Mutations in a nanobody against a thioredoxin-like fold protein

The target was a thioredoxin-like fold domain-containing protein from the Bacteroidota/Chlorobiota group, possibly one domain of a larger chain. Its binding site consisted mostly of loops, bordered by a few helical residues.

Target sequence: MVSVKVQYFRGCPNSDEMLRRVKEAIKDLPNIEYYEELIETEEKARQVGFRGSPTLLINGKDFEGIPIPPVASLSCRVYLKGLPKVEEIRNRILELINQ

Starting nanobody (VHH) sequence: QLQLQESGPGLVKPSETLSLTCTVSGGSIDTFEYIWSWIRQPPGKGLEWIGHIGILGSTKYNPSLKNRVTISVDTSKNQFSLKLSSVTAADTAVYYCARYRAVSLGYDSRGQGTLVTVSS

Here is the predicted structure of the unmutated complex.
């Protein structure tokens, strides 16, 4: 069972596309627990250690490996080279399923 | 080569307006292919998006900042600008202007950054 969670805040430029890519990546995969977590308040951002929207967690670990920030806040996360590709997301999950 | 350079005051008092200008050289800002963006990195945090503007004047802003953000473009000077009103210490950061490509959802050019400190 692999946990896949997208944390997002509405109106950030990459949030909708991250959701789309993750859903495509897991579409036909078995043993996935998929969650969408909408972060709308500074309090919730603090509670979950929000890294900014969007954030992809696989088994609770950030896809890019960045740590929980010292002071979490509502923010739009910058992906300088763009979001992970569907195939990159799928391959990361497949490695965990096949363990 | 396309270059972006931030300019503006490095120190801003709380409750005042942070104002920065990005000067673009080595290429034209007057193009539909690109989106002109402001991003920032607060101390100890990752990069966060402030907002962007397309050449026809359309804007999008970080929803948590949108009531405080104004981005504008001046094609005659090949510049675009940021105003962030009512600043607090939480707005202390290195501010970057950058060129965004919607097709890749990434940035292909970024300025060197300018530190703006909000302090009394």
């Amino acid at each position: 069972m692999v946990s896949v969670k997208v944390q997002y805040f509405r109106g950030c430029p990459n949030s909708d596309e991250m959701l789309r890519r993750v859903k495509e990546a897991i579409k036909d995969l078995p043993n996935i627990e998929y969650y969408e977590e909408l972060i709308e308040t500074e309090e919730k951002a603090r509670q979950v250690g929000f890294r900014g929207s969007p954030t992809l967690l696989i088994n609770g670990k950030d896809f890019e490996g960045i740590p929980i920030p010292p002071v979490a806040s509502l923010s739009c996360r910058v992906y300088l080279k763009g979001l992970p590709k569907v195939e990159e997301i799928r391959n990361r999950i497949l490695e965990l399923i096949n363990q | 080569q396309l270059q972006l350079q931030e300019s503006g005051p490095g120190l801003v008092k709380p409750s005042e307006t942070l104002s920065l200008t990005c000067t673009v050289s080595g290429g034209s800002i007057d193009t539909f292919e690109y989106i002109w963006s402001w991003i920032r990195q607060p101390p100890g945090k990752g990069l966060e998006w402030i907002g962007h503007i397309g050449i026809l004047g359309s804007t999008k802003y970080n929803p948590s900042l949108k009531n405080r953000v104004t981005i504008s473009v001046d094609t005659s000077k090949n510049q675009f600008s940021l105003k962030l009103s009512s600043v607090t210490a939480a707005d202390t950061a290195v501010y970057y202007c950058a060129r965004y490509r919607a097709v890749s959802l990434g940035y292909d050019s970024r300025g060197q950054g300018t530190l703006v400190t909000v302090s009394s």

Binding was never measured; every structure and outcome here came from computational prediction. Residues are numbered sequentially along each chain, without an antibody numbering scheme.

At the start, the binder's framework supplied much of the interface. Its L47 and W49 formed backbone hydrogen bonds with target V78 and C76, respectively, while its P63 and S64 rested against target F9. In the binder's CDR3 loop, Y100 hydrogen-bonded to target N14, L105 lay against target E17 and L83, and Y107 covered target V78 and L80.

1. I55H: predicted binding improved over the starting design. This CDR2 position had no stable contact with the target as either isoleucine or the more polar histidine, so the contacts did not explain the gain. The mutant became the current lead.

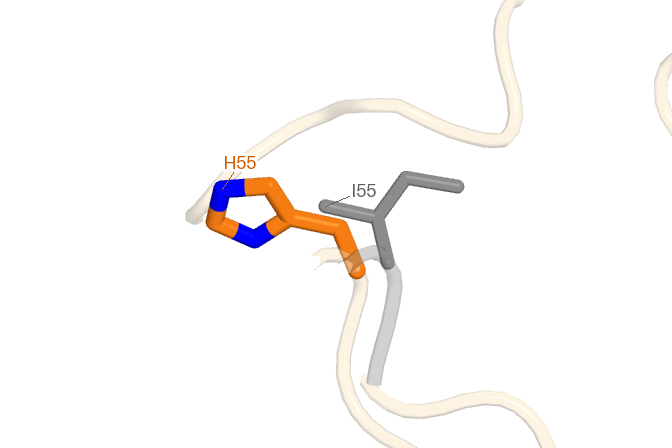
Binder mutation I55H, with the old side chain gray and the new one orange; target residues, blue in the close-ups, are too distant to appear here. Each close-up shows one of several predicted models, with close polar atoms joined by dashes; the text goes by what most predictions agree on, which may be fewer bonds.

2. Y107T, modelled against the target, was a large regression from the current lead. The CDR3 tyrosine had packed against target V78 and L80 and shared a backbone hydrogen bond with L80. With threonine, the binder could not be placed reliably. The short side chain probably covered too little of this hydrophobic patch.

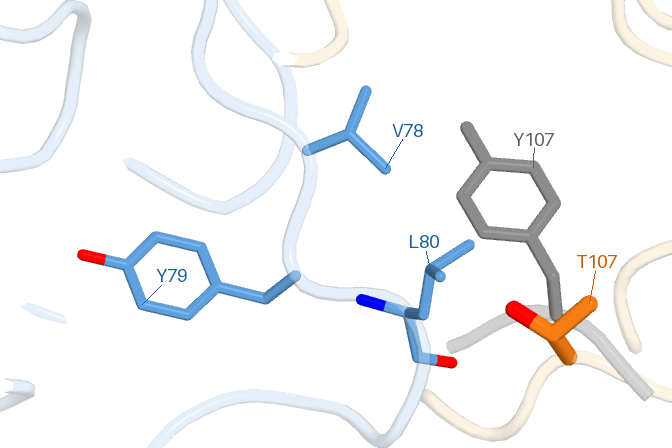
Y107T laid onto the earlier design's pose, with target V78, Y79 and L80.

3. Y100F/S104L was predicted to be a far worse binder. In CDR3, it removed the hydroxyl of Y100, the hydrogen-bond partner of target N14, and put a bulky leucine where S104 had only grazed target G82. No dependable binding pose emerged, and this mutant alone could not separate the two effects.

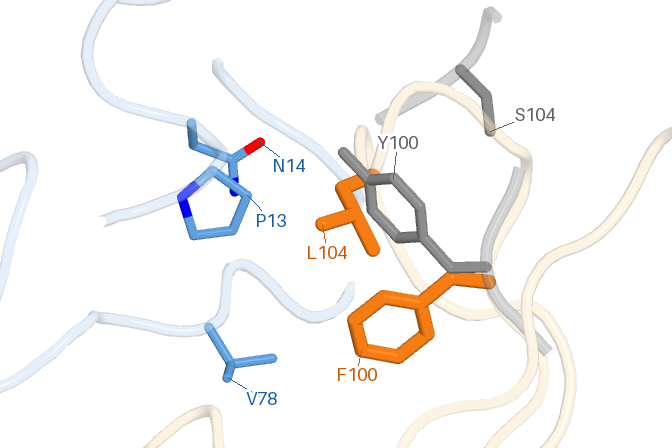
Y100F/S104L, with target P13, N14 and V78.

4. Mutant L105N gave a loss in predicted affinity. The CDR3 leucine had rested against target E17 and L83, whereas asparagine hydrogen-bonded to N14 and R21 on the target's helix. Polar groups must shed water to pair up, so the new bonds may have been worth less than the packing they replaced.

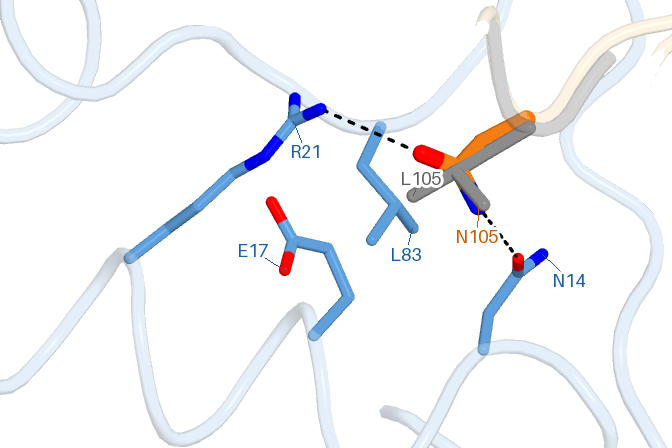
L105N, with target N14, E17, R21 and L83.

5. With Y107R introduced, computed affinity fell sharply. The binder adopted a different pose, in which arginine formed a salt bridge with target E42 and a backbone hydrogen bond to target S73. A charged side chain presumably suited the nonpolar target residues V78 and L80 poorly, and the new contacts did not compensate.

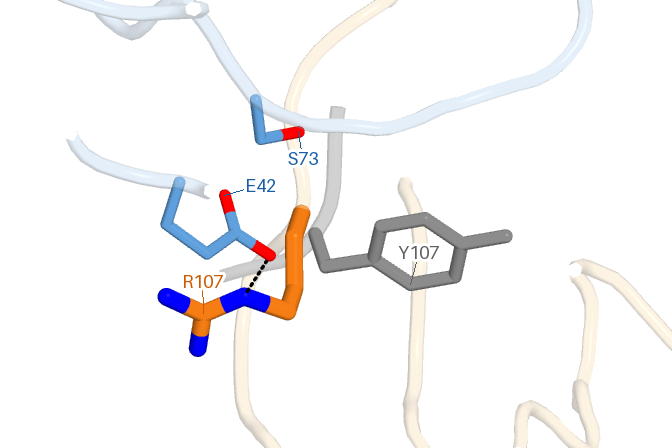
Y107R, with the old binder laid onto the new pose beside target E42 and S73.

6. Once Y107L was in the sequence, affinity was expected to be much lower. Leucine offered a nonpolar replacement for the tyrosine on target V78 and L80, yet the complex had no convincing arrangement. Hydrophobicity alone seemed insufficient, perhaps because a branched side chain could not reproduce the reach and flat face of tyrosine.

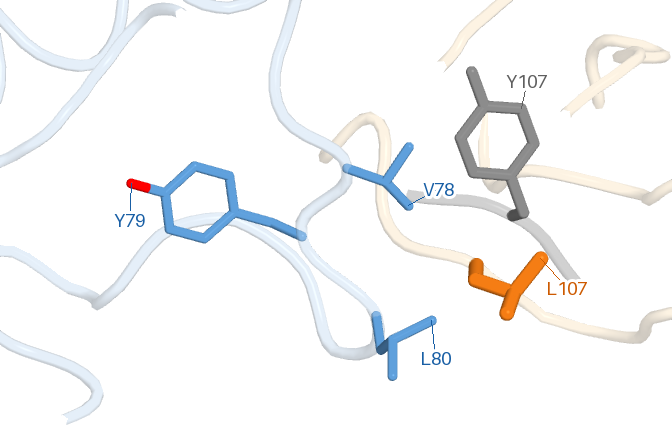
Y107L, with target V78, Y79 and L80.

7. I35L/L56R: modelled binding improved over the current lead. Neither position 35 in CDR1 nor position 56 in CDR2 touched the target consistently, before or after. Elsewhere, the binder's framework K45 gained a hydrogen bond to target S73, suggesting an indirect effect that could not be assigned to either mutation. Both were carried forward with I55H.

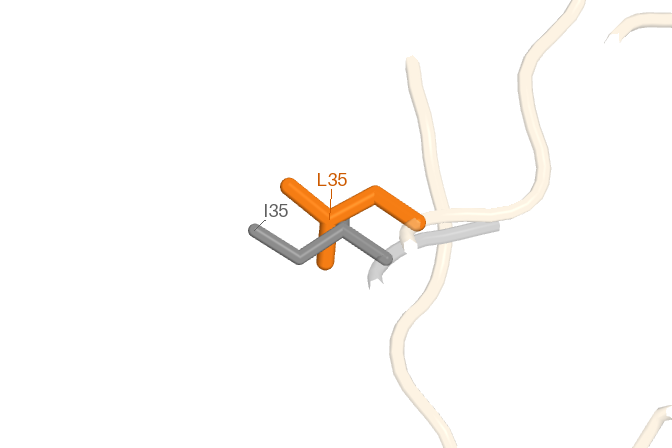
I35L, with no target residue near enough to be drawn.

8. S104F/Y107F marked a steep predicted decline from the current lead. Phenylalanine kept the ring that had covered target V78 and L80 but lacked its hydroxyl, while a second ring replaced the small serine near target G82. The binder's placement became uncertain. The missing hydroxyl, the added bulk or both could have been responsible.

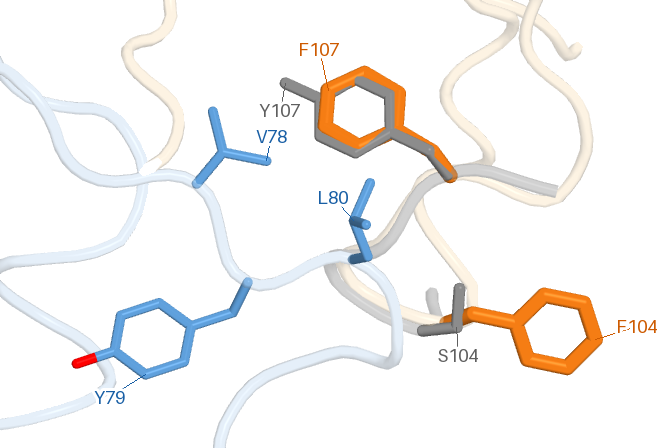
S104F/Y107F, with target V78, Y79 and L80.

9. Y100A/Y107T was, by prediction, a much poorer binder. In its altered pose, A100 had no lasting contact to replace the bond to target N14, and T107 made a backbone hydrogen bond to target S73 instead of engaging V78 and L80. Y107T had already been damaging alone, so the alanine's share was unclear.

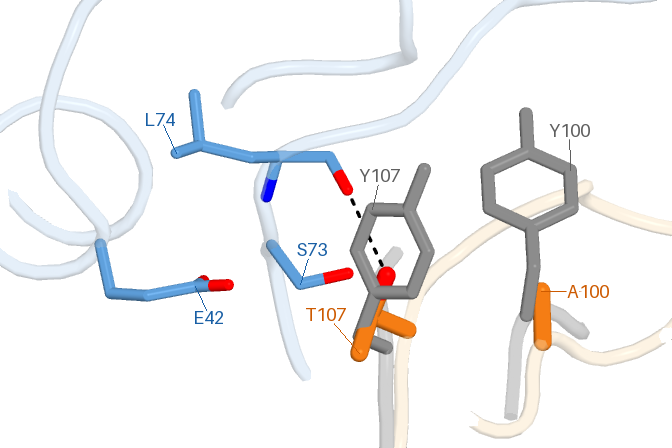
Y100A/Y107T, with the old binder laid onto the new pose beside target E42, S73 and L74.

10. Mutant Y100Q showed a large loss in predicted affinity. Although glutamine can form hydrogen bonds, it did not take over the tyrosine's bond to target N14. The binder settled differently, with Q100 only brushing target S75 and C76. A long, flexible polar side chain may have supported this part of CDR3 poorly.

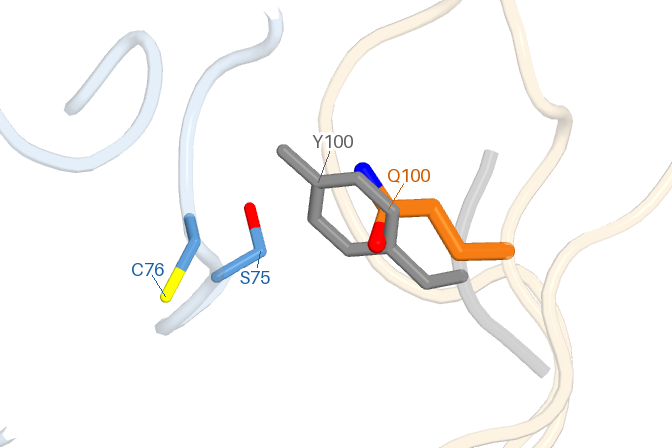
Y100Q, with the old binder laid onto the new pose beside target S75 and C76.

11. With S104K/Y107K introduced, modelled affinity dropped steeply. One lysine replaced the serine near target G82, and the other replaced the tyrosine on target V78 and L80. No reliable pose remained. Charge at that hydrophobic patch was a plausible cause, as with arginine, although neither lysine was tested alone.

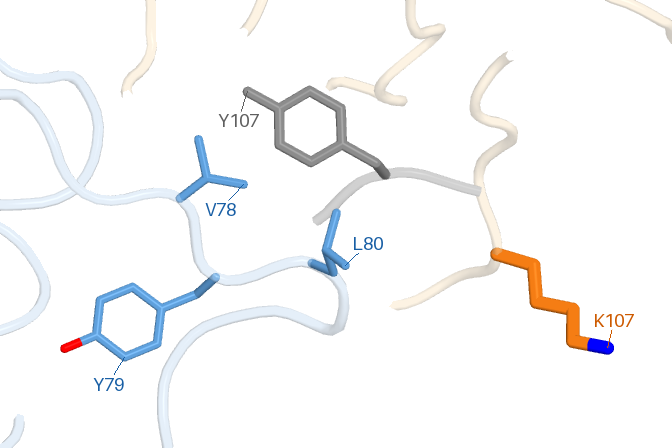
Y107K laid onto the earlier design's pose, with target V78, Y79 and L80.

12. Once Y107W was in place, expected affinity was far lower. Tryptophan preserved aromatic character at the position facing target V78 and L80, but the binder could not be positioned with confidence. Its larger ring system may not have fitted while the backbone stayed paired with target L80.

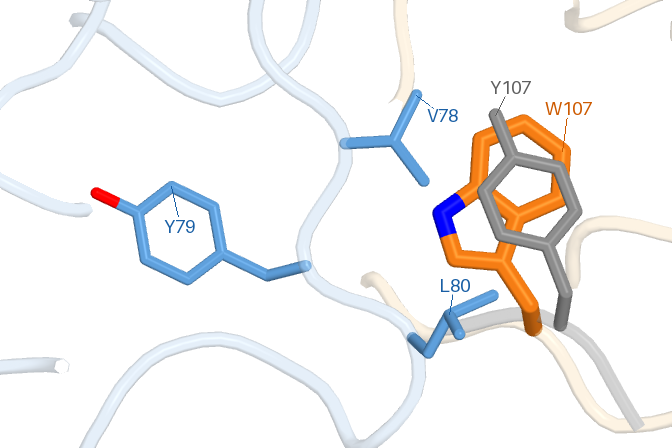
Y107W, with target V78, Y79 and L80.

13. K60H: predicted binding deteriorated greatly relative to the current lead. The CDR2 lysine had made only glancing contact with target G11, and histidine made none that persisted. Binder L105 meanwhile gained a backbone hydrogen bond to target N14. These small changes did not account for so large a loss.

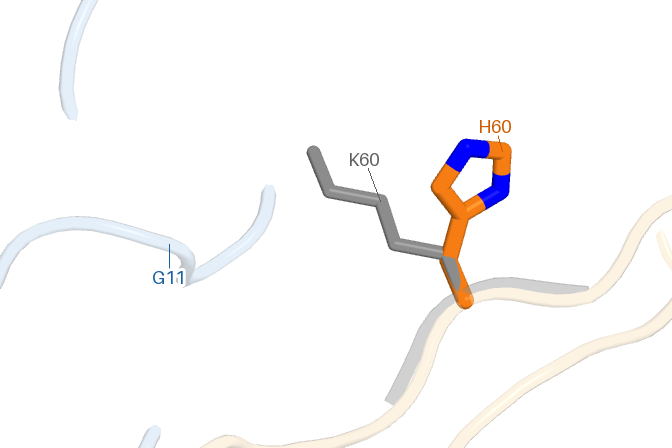
K60H, with target G11.

14. S104T/L105N was a computed step back from the current lead. Threonine skimmed target G82 just as serine had, while N105 again exchanged packing on target E17 and L83 for hydrogen bonds to N14 and R21. The resemblance to L105N alone suggested that the same exchange was responsible, with no evident rescue by threonine.

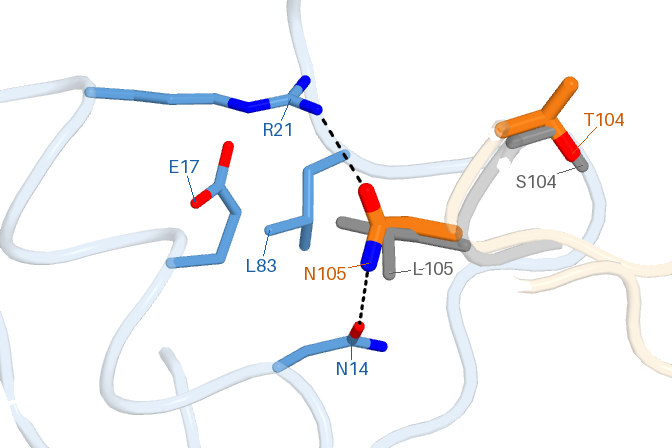
S104T/L105N, with target N14, E17, R21 and L83.

15. G106E/Y107I was predicted to bind less well. Binder G106 had lain lightly along target Y79 through G82, and glutamate now packed against G82. I107 scarcely reached target V78 and L80 and lacked the backbone bond to L80. Binder Y100 also lost its bond to target N14, and L105 traded target E17 for P13. The pair appeared to rearrange CDR3, though their separate roles were unresolved.

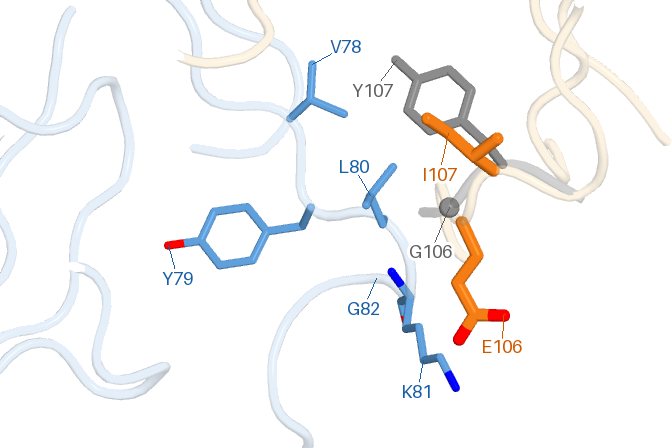
G106E/Y107I, with target V78, Y79, L80, K81 and G82.

16. Mutant Y100F produced a large loss in computed affinity. Removing only the hydroxyl abolished the hydrogen bond to target N14 and left the ring without a steady partner on the target. A bulky ring here seemed to be tolerated only when it could make that polar contact.

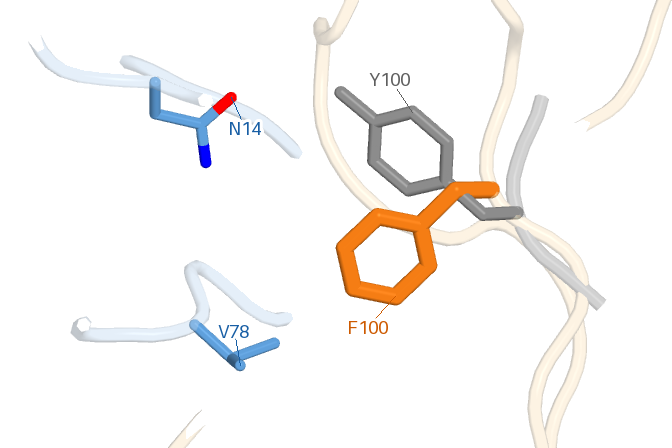
Y100F, with target N14 and V78.

17. With Y100S introduced, predicted affinity rose. Serine lost the bond to target N14 and had no stable target contact of its own, but other CDR3 residues gained some. Binder V103 packed against target P13, and the S104 backbone hydrogen-bonded to target N14 and to the backbone of L83, while binder L105 released target E17. Removing the ring, which phenylalanine had retained, may have let the loop settle closer to the target. Y100S joined the current lead.

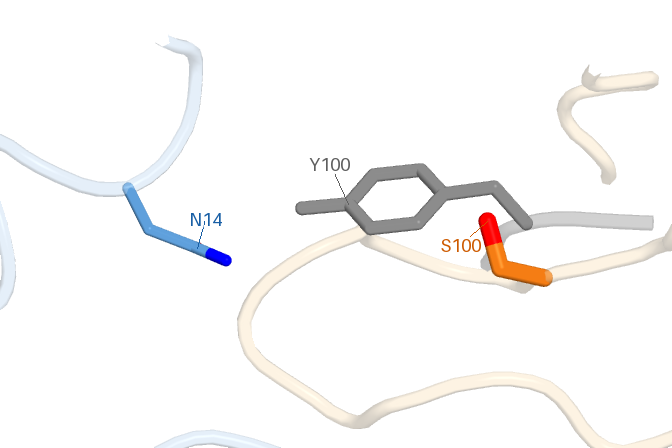
Y100S, with target N14.

18. Once S104D was added, affinity was expected to be lower. In the new lead, S104 had packed against target L83 and made backbone hydrogen bonds with N14 and L83. Aspartate kept none of these and merely grazed target G82, while binder L105 replaced V103 against target P13. The larger, charged side chain probably disturbed the loop's close fit.

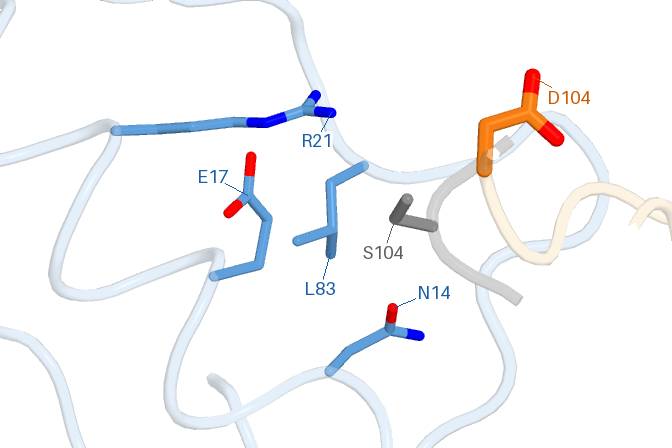
S104D, with target N14, E17, R21 and L83.

The best design overall was mutant 17, carrying I35L/I55H/L56R/Y100S. It was predicted to bind far better than the start, and its interface was modelled with confidence.

Final sequence: QLQLQESGPGLVKPSETLSLTCTVSGGSIDTFEYLWSWIRQPPGKGLEWIGHIGHRGSTKYNPSLKNRVTISVDTSKNQFSLKLSSVTAADTAVYYCARSRAVSLGYDSRGQGTLVTVSS

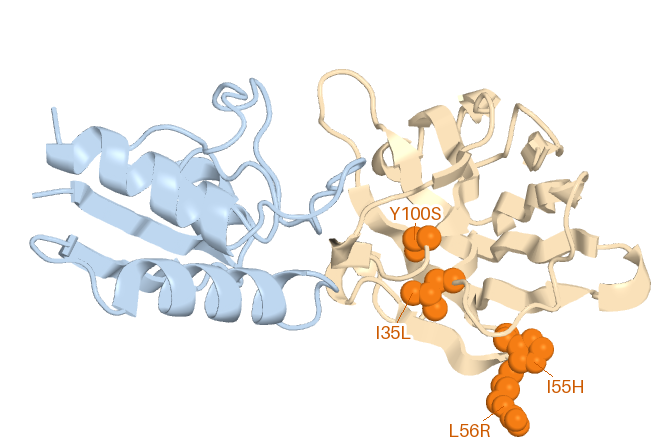
The whole final complex, with the target pale blue, the binder pale orange and the side chains that differ from the start as orange spheres.

For this target, the predictions favored backbone pairing flanked by nonpolar packing. Binder W49, L47 and Y107 paired with the backbones of target C76, V78 and L80, respectively. Around them, binder I39 and R110 packed against target V78 and L80, and binder P63 and S64 against target F9. The framework positions were never varied, so their preferences remained untested. At binder position 107, tyrosine was favored: smaller, charged and larger aromatic replacements all fared much worse on their own.

Elsewhere in CDR3, the predictions favored a small serine at 100, with V103 against target P13 and the S104 backbone engaging target N14 and L83. They disfavored phenylalanine or glutamine at 100 and aspartate at 104, and preferred leucine to asparagine at 105, at least alongside Y100. Outside that loop, they favored keeping binder K60 over histidine and retaining H55 and the L35/R56 pair, although direct contacts explained none of those preferences.